The starting design, an 88-residue minibinder, lay against its target, a histidine phosphatase family protein from Gammaproteobacteria, with two helices and a strand. The structures and all reported effects on binding were computational predictions, not experimental measurements.

Target: MAELLLVRHGQASFGAADYDKLSELGVEQSRALGRWWSSCQLQVDSLMAGTMRRHRETAEGAMIALPNPPELAIDGGFDEYDFQDVLLRYRPDFAEGGIMQRLVAEKSNPKQAFQELFSQATARWMGGRNDDEYEESWPQFRDRVVAALQRVLEDDSRRRTAVFTSGGPIGAAVQWVLGLDNEQMQSLNWVIANSSVTSIIYRPGQVSLSYFNNFAHLQQTSDRSFITYR

Starting binder: MLRVFKVKSLDEAMEVLRKNVYDRDSLIFLERFFEMLARVPGYGKGDPDELEAHLELYLEEDDEDLDIYFYKNGDVEIYIGDKDDDDN

Predicted structure:
Amino acid sequence: MAELLLVRHGQASFGAADYDKLSELGVEQSRALGRWWSSCQLQVDSLMAGTMRRHRETAEGAMIALPNPPELAIDGGFDEYDFQDVLLRYRPDFAEGGIMQRLVAEKSNPKQAFQELFSQATARWMGGRNDDEYEESWPQFRDRVVAALQRVLEDDSRRRTAVFTSGGPIGAAVQWVLGLDNEQMQSLNWVIANSSVTSIIYRPGQVSLSYFNNFAHLQQTSDRSFITYR
Amino acid sequence: MLRVFKVKSLDEAMEVLRKNVYDRDSLIFLERFFEMLARVPGYGKGDPDELEAHLELYLEEDDEDLDIYFYKNGDVEIYIGDKDDDDN
């Protein structure tokens, strides 16, 4: 039995000129993960990340506490989808200023309004009737993630691979392993924490989800502010 | 008692919210809202006296009201309070 660990990147920065970098907290989350793995004597013999800066910075943070970490490989199949493209094809008016205030003013419950917006935008993307509108259709995204997943599962030279990625690829991987429908996958995706670990165990002809969205390394400090979802 | 925080960025605002808000659903929503707000054209470069958005939330786990004012220059004001005489 071999193991694949899918890690959601640490918290990303908002207002910096480079939105793709980790926040200070995101760096701390990444380092806490590496210390947790080291304290458990968890041996990771392959490290991979998507192409995004937040993926690589999370990997780099986790590597600090690992003895003799393997070289970090890059696989763009684990990159996040472009939610802005998905949103703007559903709601082109979101390219206008003031739209955020108008959205919350039109609804009595801004949390519900945003959840409905996200749900409807992604449902349209996944629906199959509008694939040619998107820069990357849902089948293109899903297929590249599954292909990247299969490249790891087919490499029999590794016992434990850690992949640093985003919520979208983790959701698609779990959907593939469990045969979830799109609605079930989206409900899981909504709660994936920064630096959380999702484990898939495998051998020829067998793939199983071991655990989903584990963030014990964040909980051991008892500081609730350490747990984030961005 | 009403707590007031005035900060200069979304990153600082989120840090305040993480340290002072327990309500998980609200934190998940706020993180998503902040991500979209950061991508609004012109946000952060506007008039400091004009609002980009104003959020009012009830924090169920905290049993407190949350008000957040997002100014067009990127300034954020956060008000977290429990109203003793609730206008129920």

The binder's second helix was central: I28, F29, F33 and M36 covered a largely hydrophobic surface including target M100, V104, F114 and W190. The first helix rested on target F14 and reached toward S225, while the second strand ran past target G98, Q101 and P110.

Step 1 changed the binder's I to H at position 28, where isoleucine lay against target W190 and Y229. The calculation disfavored it. Histidine kept both neighbors, so its polar ring probably suited that aromatic surface less well than a branched hydrocarbon.

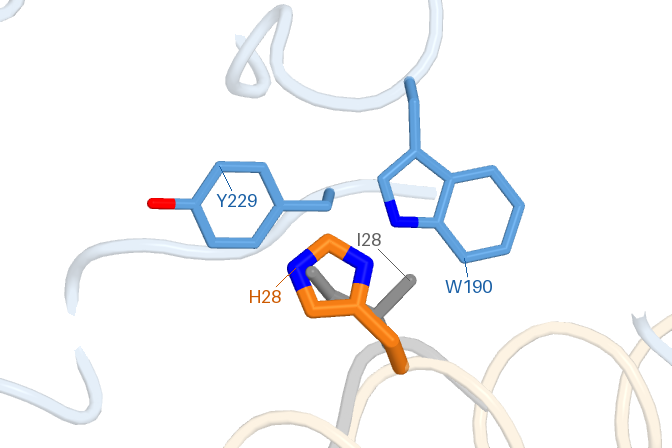
I to H at position 28 beside target W190 and Y229, with the old side chain gray, the new one orange and target residues blue. Each close-up shows one of several predicted models, with close polar atoms joined by dashes; the description keeps to bonds found in a majority of the models.

Step 2 paired F to H at position 34, against target F14, with E to K at position 52, which had hydrogen-bonded to the backbone of target G98. This was predicted to be damaging. Histidine still met F14, but lysine found no lasting partner and the binder shifted. Either the lost bond or poorer ring packing could have been responsible.

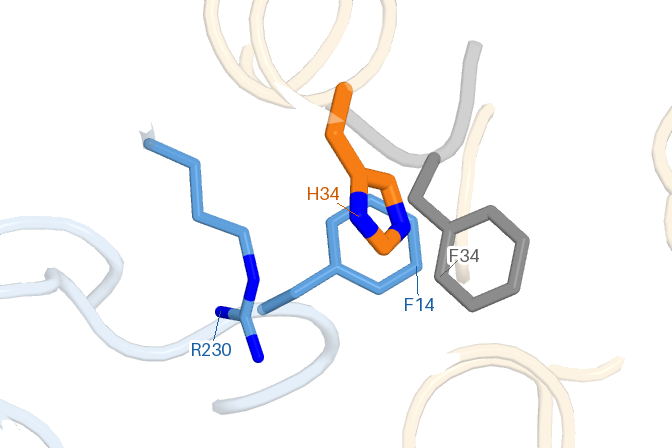
F to H at position 34, with target F14 and R230.

Step 3 tried R to Y at position 32, where arginine touched target F118 and W190 but sat near the like charge of R8. The edit was predicted to be tolerated, without gain. Tyrosine removed that repulsion and added target F114 and R230, perhaps offset by packing lost at binder F33 and M36.

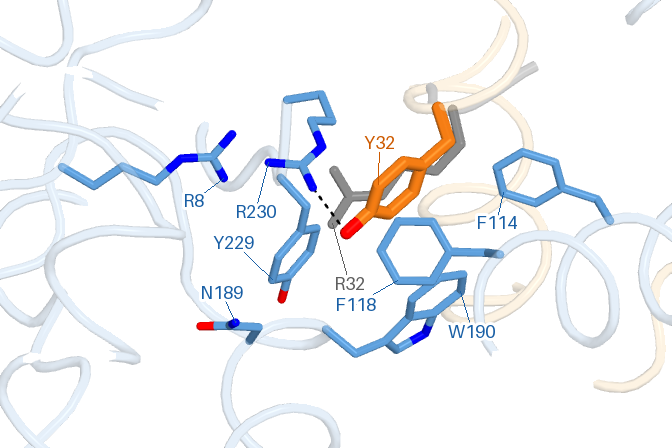
R to Y at position 32 among target R8, F114, F118, W190 and R230.

Step 4 made E to L at position 56, a strand site that only grazed target P110. The calculation was indifferent. Leucine hardly reached P110 either, so its hydrophobic surface presumably had little to cover.

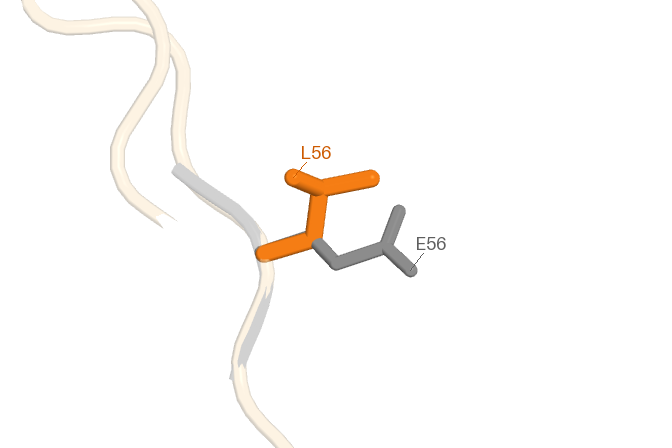
E to L at position 56, with no target residue near enough to draw.

Step 5 combined F to I at position 34, on target F14, with L to P at position 55, on target V104 and P110. The pair was disfavored by the calculation. Isoleucine retained F14, whereas proline lost V104 and nearly lost P110. Short and lacking a backbone NH, proline was a plausible culprit in a strand, though it was not tested alone.

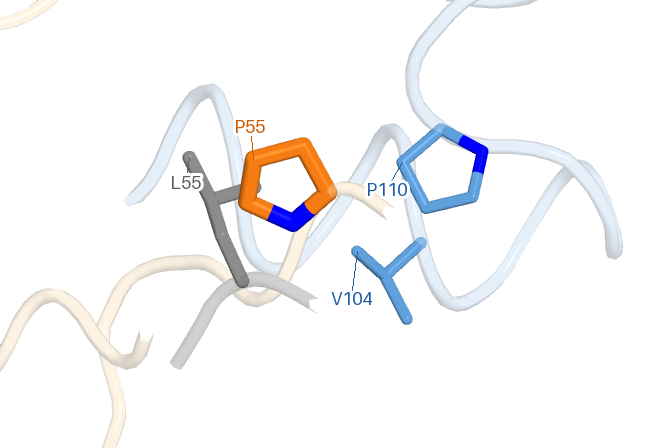
L to P at position 55, with target V104 and P110.

Step 6 introduced R to W at position 18, which touched target L25, S225 and T228, and F to W at position 29, which touched target P110, K111 and F114. Together they were predicted to be damaging. W18 added target Q11 and R230, while W29 traded P110 for Q115 and bonded to the K111 backbone. These contacts did not readily explain the decline.

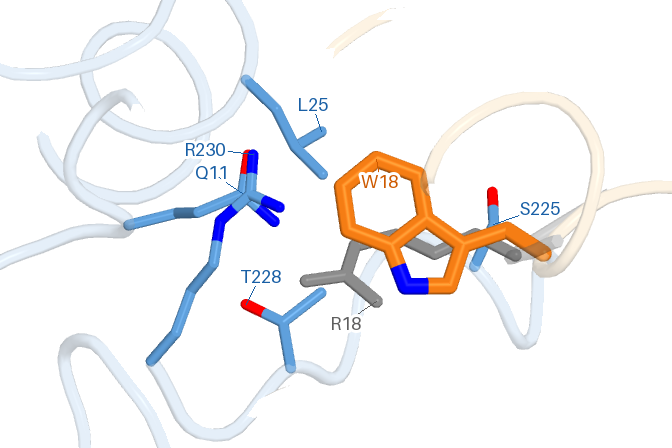
R to W at position 18 among target Q11, L25, S225, T228 and R230.

Step 7 made E to K at position 31, M to Q at position 36 and L to P at position 55. Glutamate had bonded to the backbone of target Y229 and R230, methionine had nestled among target L87, M100 and F114, and leucine had touched V104 and P110. The calculation strongly disfavored the set, and the binder could not be placed reliably. Charge reversal, polarity in a greasy pocket and a distorted strand were all possible causes.

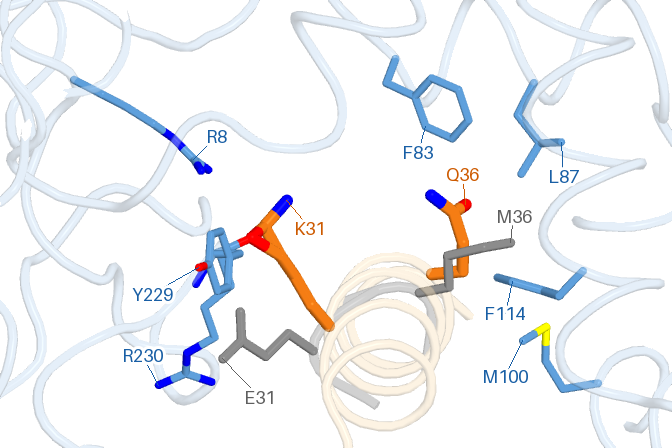
M to Q at position 36 and E to K at position 31, with target L87, M100, F114, Y229 and R230.

Step 8 changed R to E at position 18, against target L25, S225 and T228; Y to E at position 22, against target R224; and H to F at position 54, whose backbone bonded to target Q101. The trio was predicted to be tolerated. E18 gained a hydrogen bond to target Q11 and a salt bridge to R230, F54 leaned on Q101, and E22 largely released R224. Gains and losses apparently balanced.

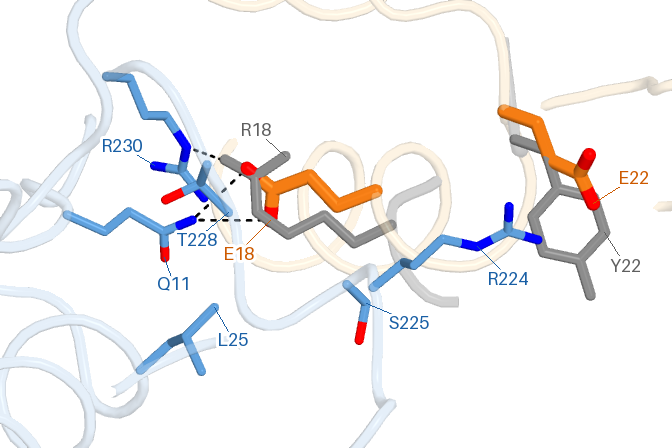
R to E at position 18 and Y to E at position 22, with target Q11, R224, T228 and R230.

Step 9 joined L to M at position 10 with E to Q at position 35; leucine had rested on target F14, which glutamate only brushed. The prediction scarcely moved. Both new side chains met F14, and glutamine also reached target R230, suggesting little reward for extra contact there.

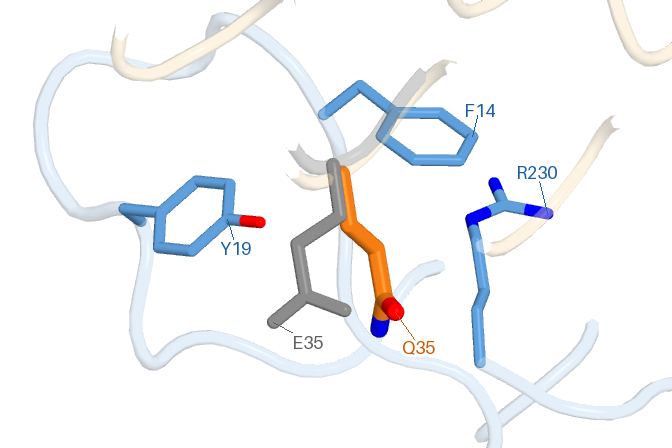
E to Q at position 35 near target F14, Y19 and R230.

Step 10 tried L to W at position 10, on target F14, and F to P at position 29, on target P110, K111 and F114. This was predicted to be severely damaging, and no dependable arrangement of the complex emerged. Proline probably disrupted the central helix while removing an aromatic ring, although the bulky tryptophan may have contributed.

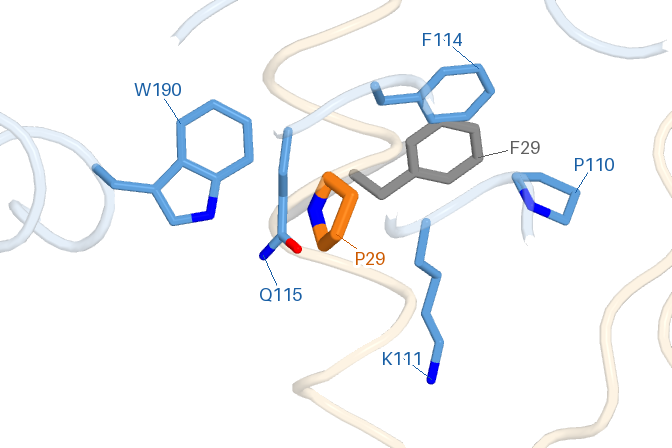
F to P at position 29, with target P110, K111 and F114.

Step 11 made Y to G at position 22, a loop site touching target R224. It was predicted to be tolerated. Glycine kept no stable contact, implying that this interaction was dispensable. The starting design remained the running best.

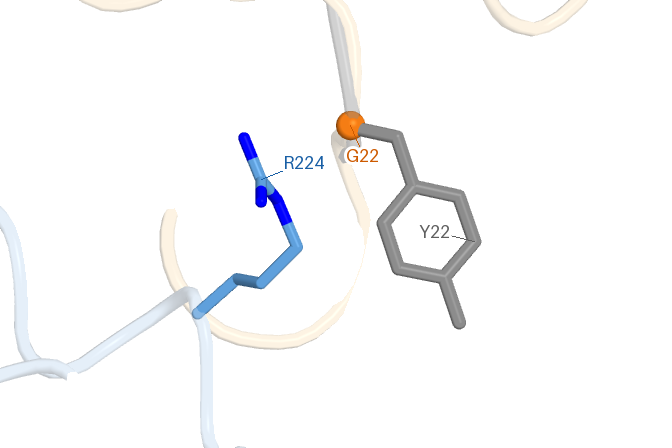
Y to G at position 22 beside target R224.

Step 12 combined D to E at position 23, salt-bridged to target K111, with A to V at position 53, just reaching target Q101. The calculation favored the pair, which became the running best. Glutamate preserved the bridge, and valine settled against target M100, Q101 and V104. Filling that space seemed the likelier benefit, but the edits were not separated.

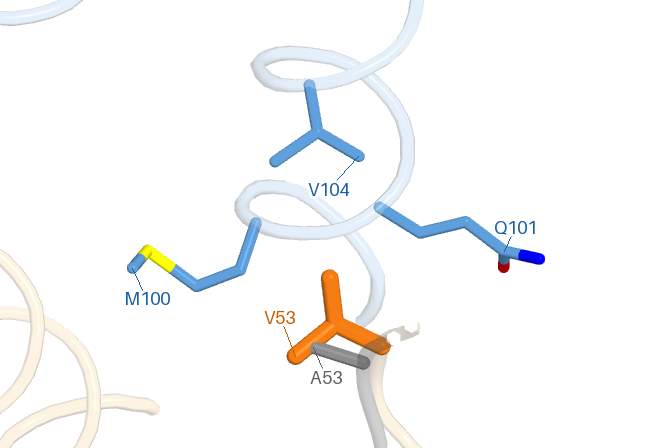
A to V at position 53 among target M100, Q101 and V104.

Step 13 added F to Y at position 33, against target M100, V104 and F114; V to L at position 40, against target M100; and Y to D at position 58, which had no regular partner. The set was predicted to be advantageous and was carried forward. Y33 kept V104 and bonded to the backbone of target Q101, L40 met target G98 and Q101, and D58 skimmed K111. A ring that could both pack and donate a hydrogen bond may have helped, as may the longer leucine.

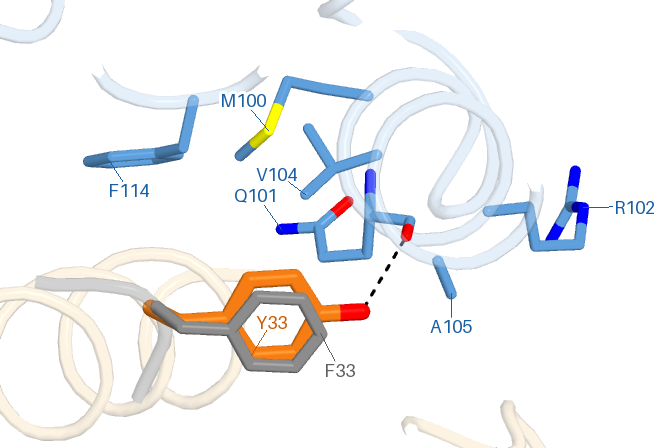
F to Y at position 33, with target M100, Q101, V104 and F114.

Step 14 made E to K at position 31, bonded to the backbone of target Y229 and R230; R to F at position 32, on target F114 and W190; and V to A at position 53, now on target R102. The calculation heavily disfavored this against the running best. Lysine lost the backbone bonds and sat near target R8, phenylalanine packed but lost arginine's bond to the W190 backbone, and alanine lost contact. Positive charge at position 31 was a natural suspect, as in step 7, though never isolated.

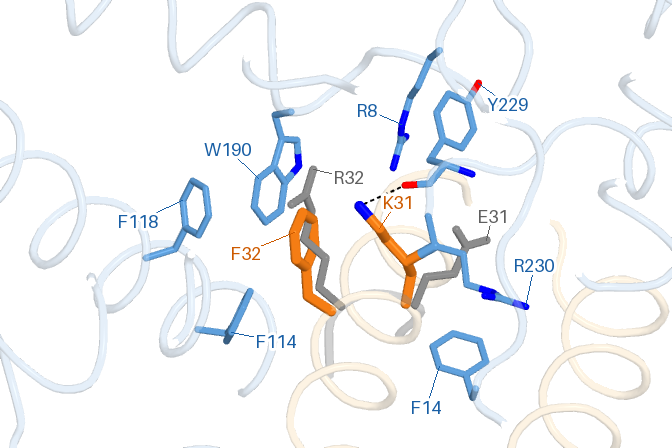
E to K at position 31 and R to F at position 32, with target R8, F114, W190, Y229 and R230.

Step 15 changed R to Y at position 24, bonded to target V191 and Y229; F to Y at position 29, on target V104, P110, K111 and F114; and F to H at position 34, on target F14. The result was predicted to be very damaging. Y24 lost its hydrogen bonds and Y29 left V104 and P110, while H34 retained F14. Lost anchoring and more polar rings could each have mattered.

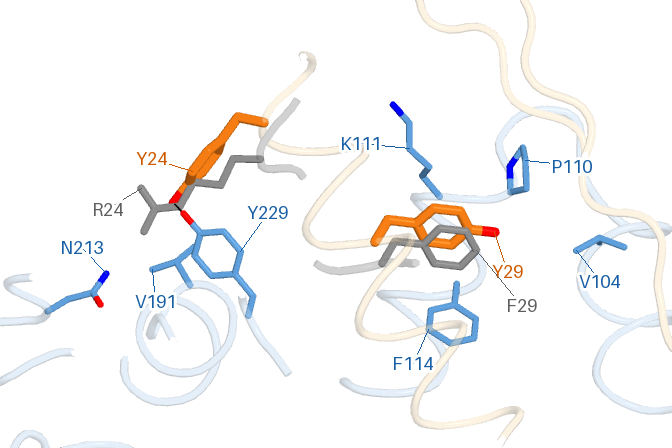
F to Y at position 29 and R to Y at position 24, with target V104, P110, F114, V191 and Y229.

Step 16 brought E to W at position 15, which skirted target Q11 and L25, F to H at position 29, on the same patch around target F114, and F to I at position 34, on target F14. It was sharply disfavored by the calculation. Tryptophan found no partner, isoleucine kept F14, and histidine bonded to target Q115 but left V104, P110 and F114. That lost hydrophobic packing was a likely contributor.

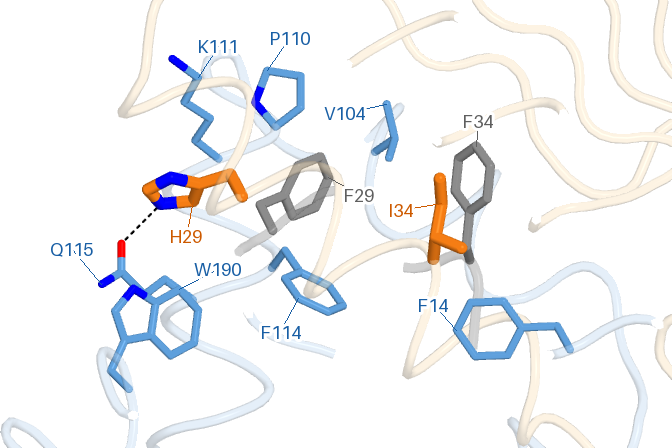
F to H at position 29 and F to I at position 34, with target F14, P110, F114 and Q115.

Step 17 made H to K at position 54, by then only glancing off target A105. The edit was predicted to be advantageous and was kept. Lysine remained just as peripheral. Elsewhere, binder R32 gained a bond to target N189 and binder M36 reached target L87, while binder Y33 lost its bond to Q101, so the contacts gave no clear explanation.

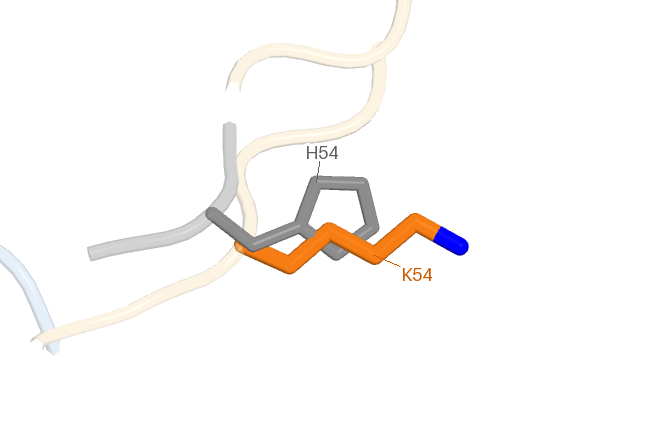
H to K at position 54, with no target residue near enough to draw.

The overall best carried E23 and V53 from step 12, Y33, L40 and D58 from step 13, and K54 from step 17. The calculation favored it greatly over the start and modelled its interface with confidence.

Final binder: MLRVFKVKSLDEAMEVLRKNVYERDSLIFLERYFEMLARLPGYGKGDPDELEVKLELDLEEDDEDLDIYFYKNGDVEIYIGDKDDDDN

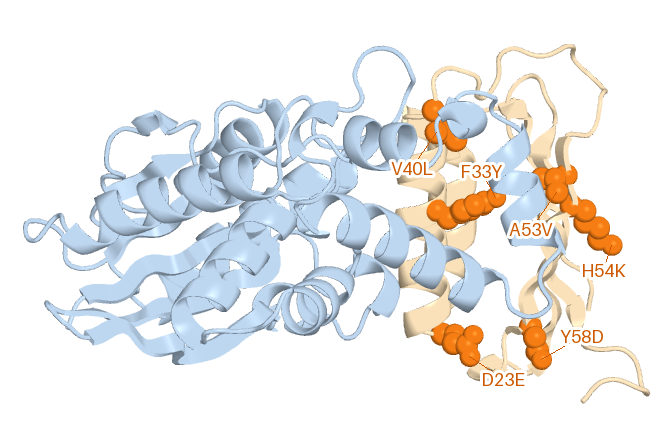
The final complex, with the target pale blue, the binder pale orange and side chains changed from the start as orange spheres.

The predictions favored a binder whose central helix matched the target's hydrophobic surface: isoleucine at 28 against W190 and Y229, phenylalanine at 29 against P110 and F114, aromatic rings at 33 and 34 against V104 and F14 respectively, and methionine at 36 against L87 and M100. Polar anchors flanked this core, with binder E31 on the backbone of target Y229 and R230, binder R24 on Y229, and an acid at 23 facing target K111. Valine at 53 and leucine at 40 belonged to favored combinations, and lysine at 54 was favored alone.

Binder positions 22 and 56 looked permissive. The predictions argued against histidine at 28 and, from combined edits only, against replacing F29 or F34, lysine at 31, a polar residue at 36, and proline within the contacting helix or strand.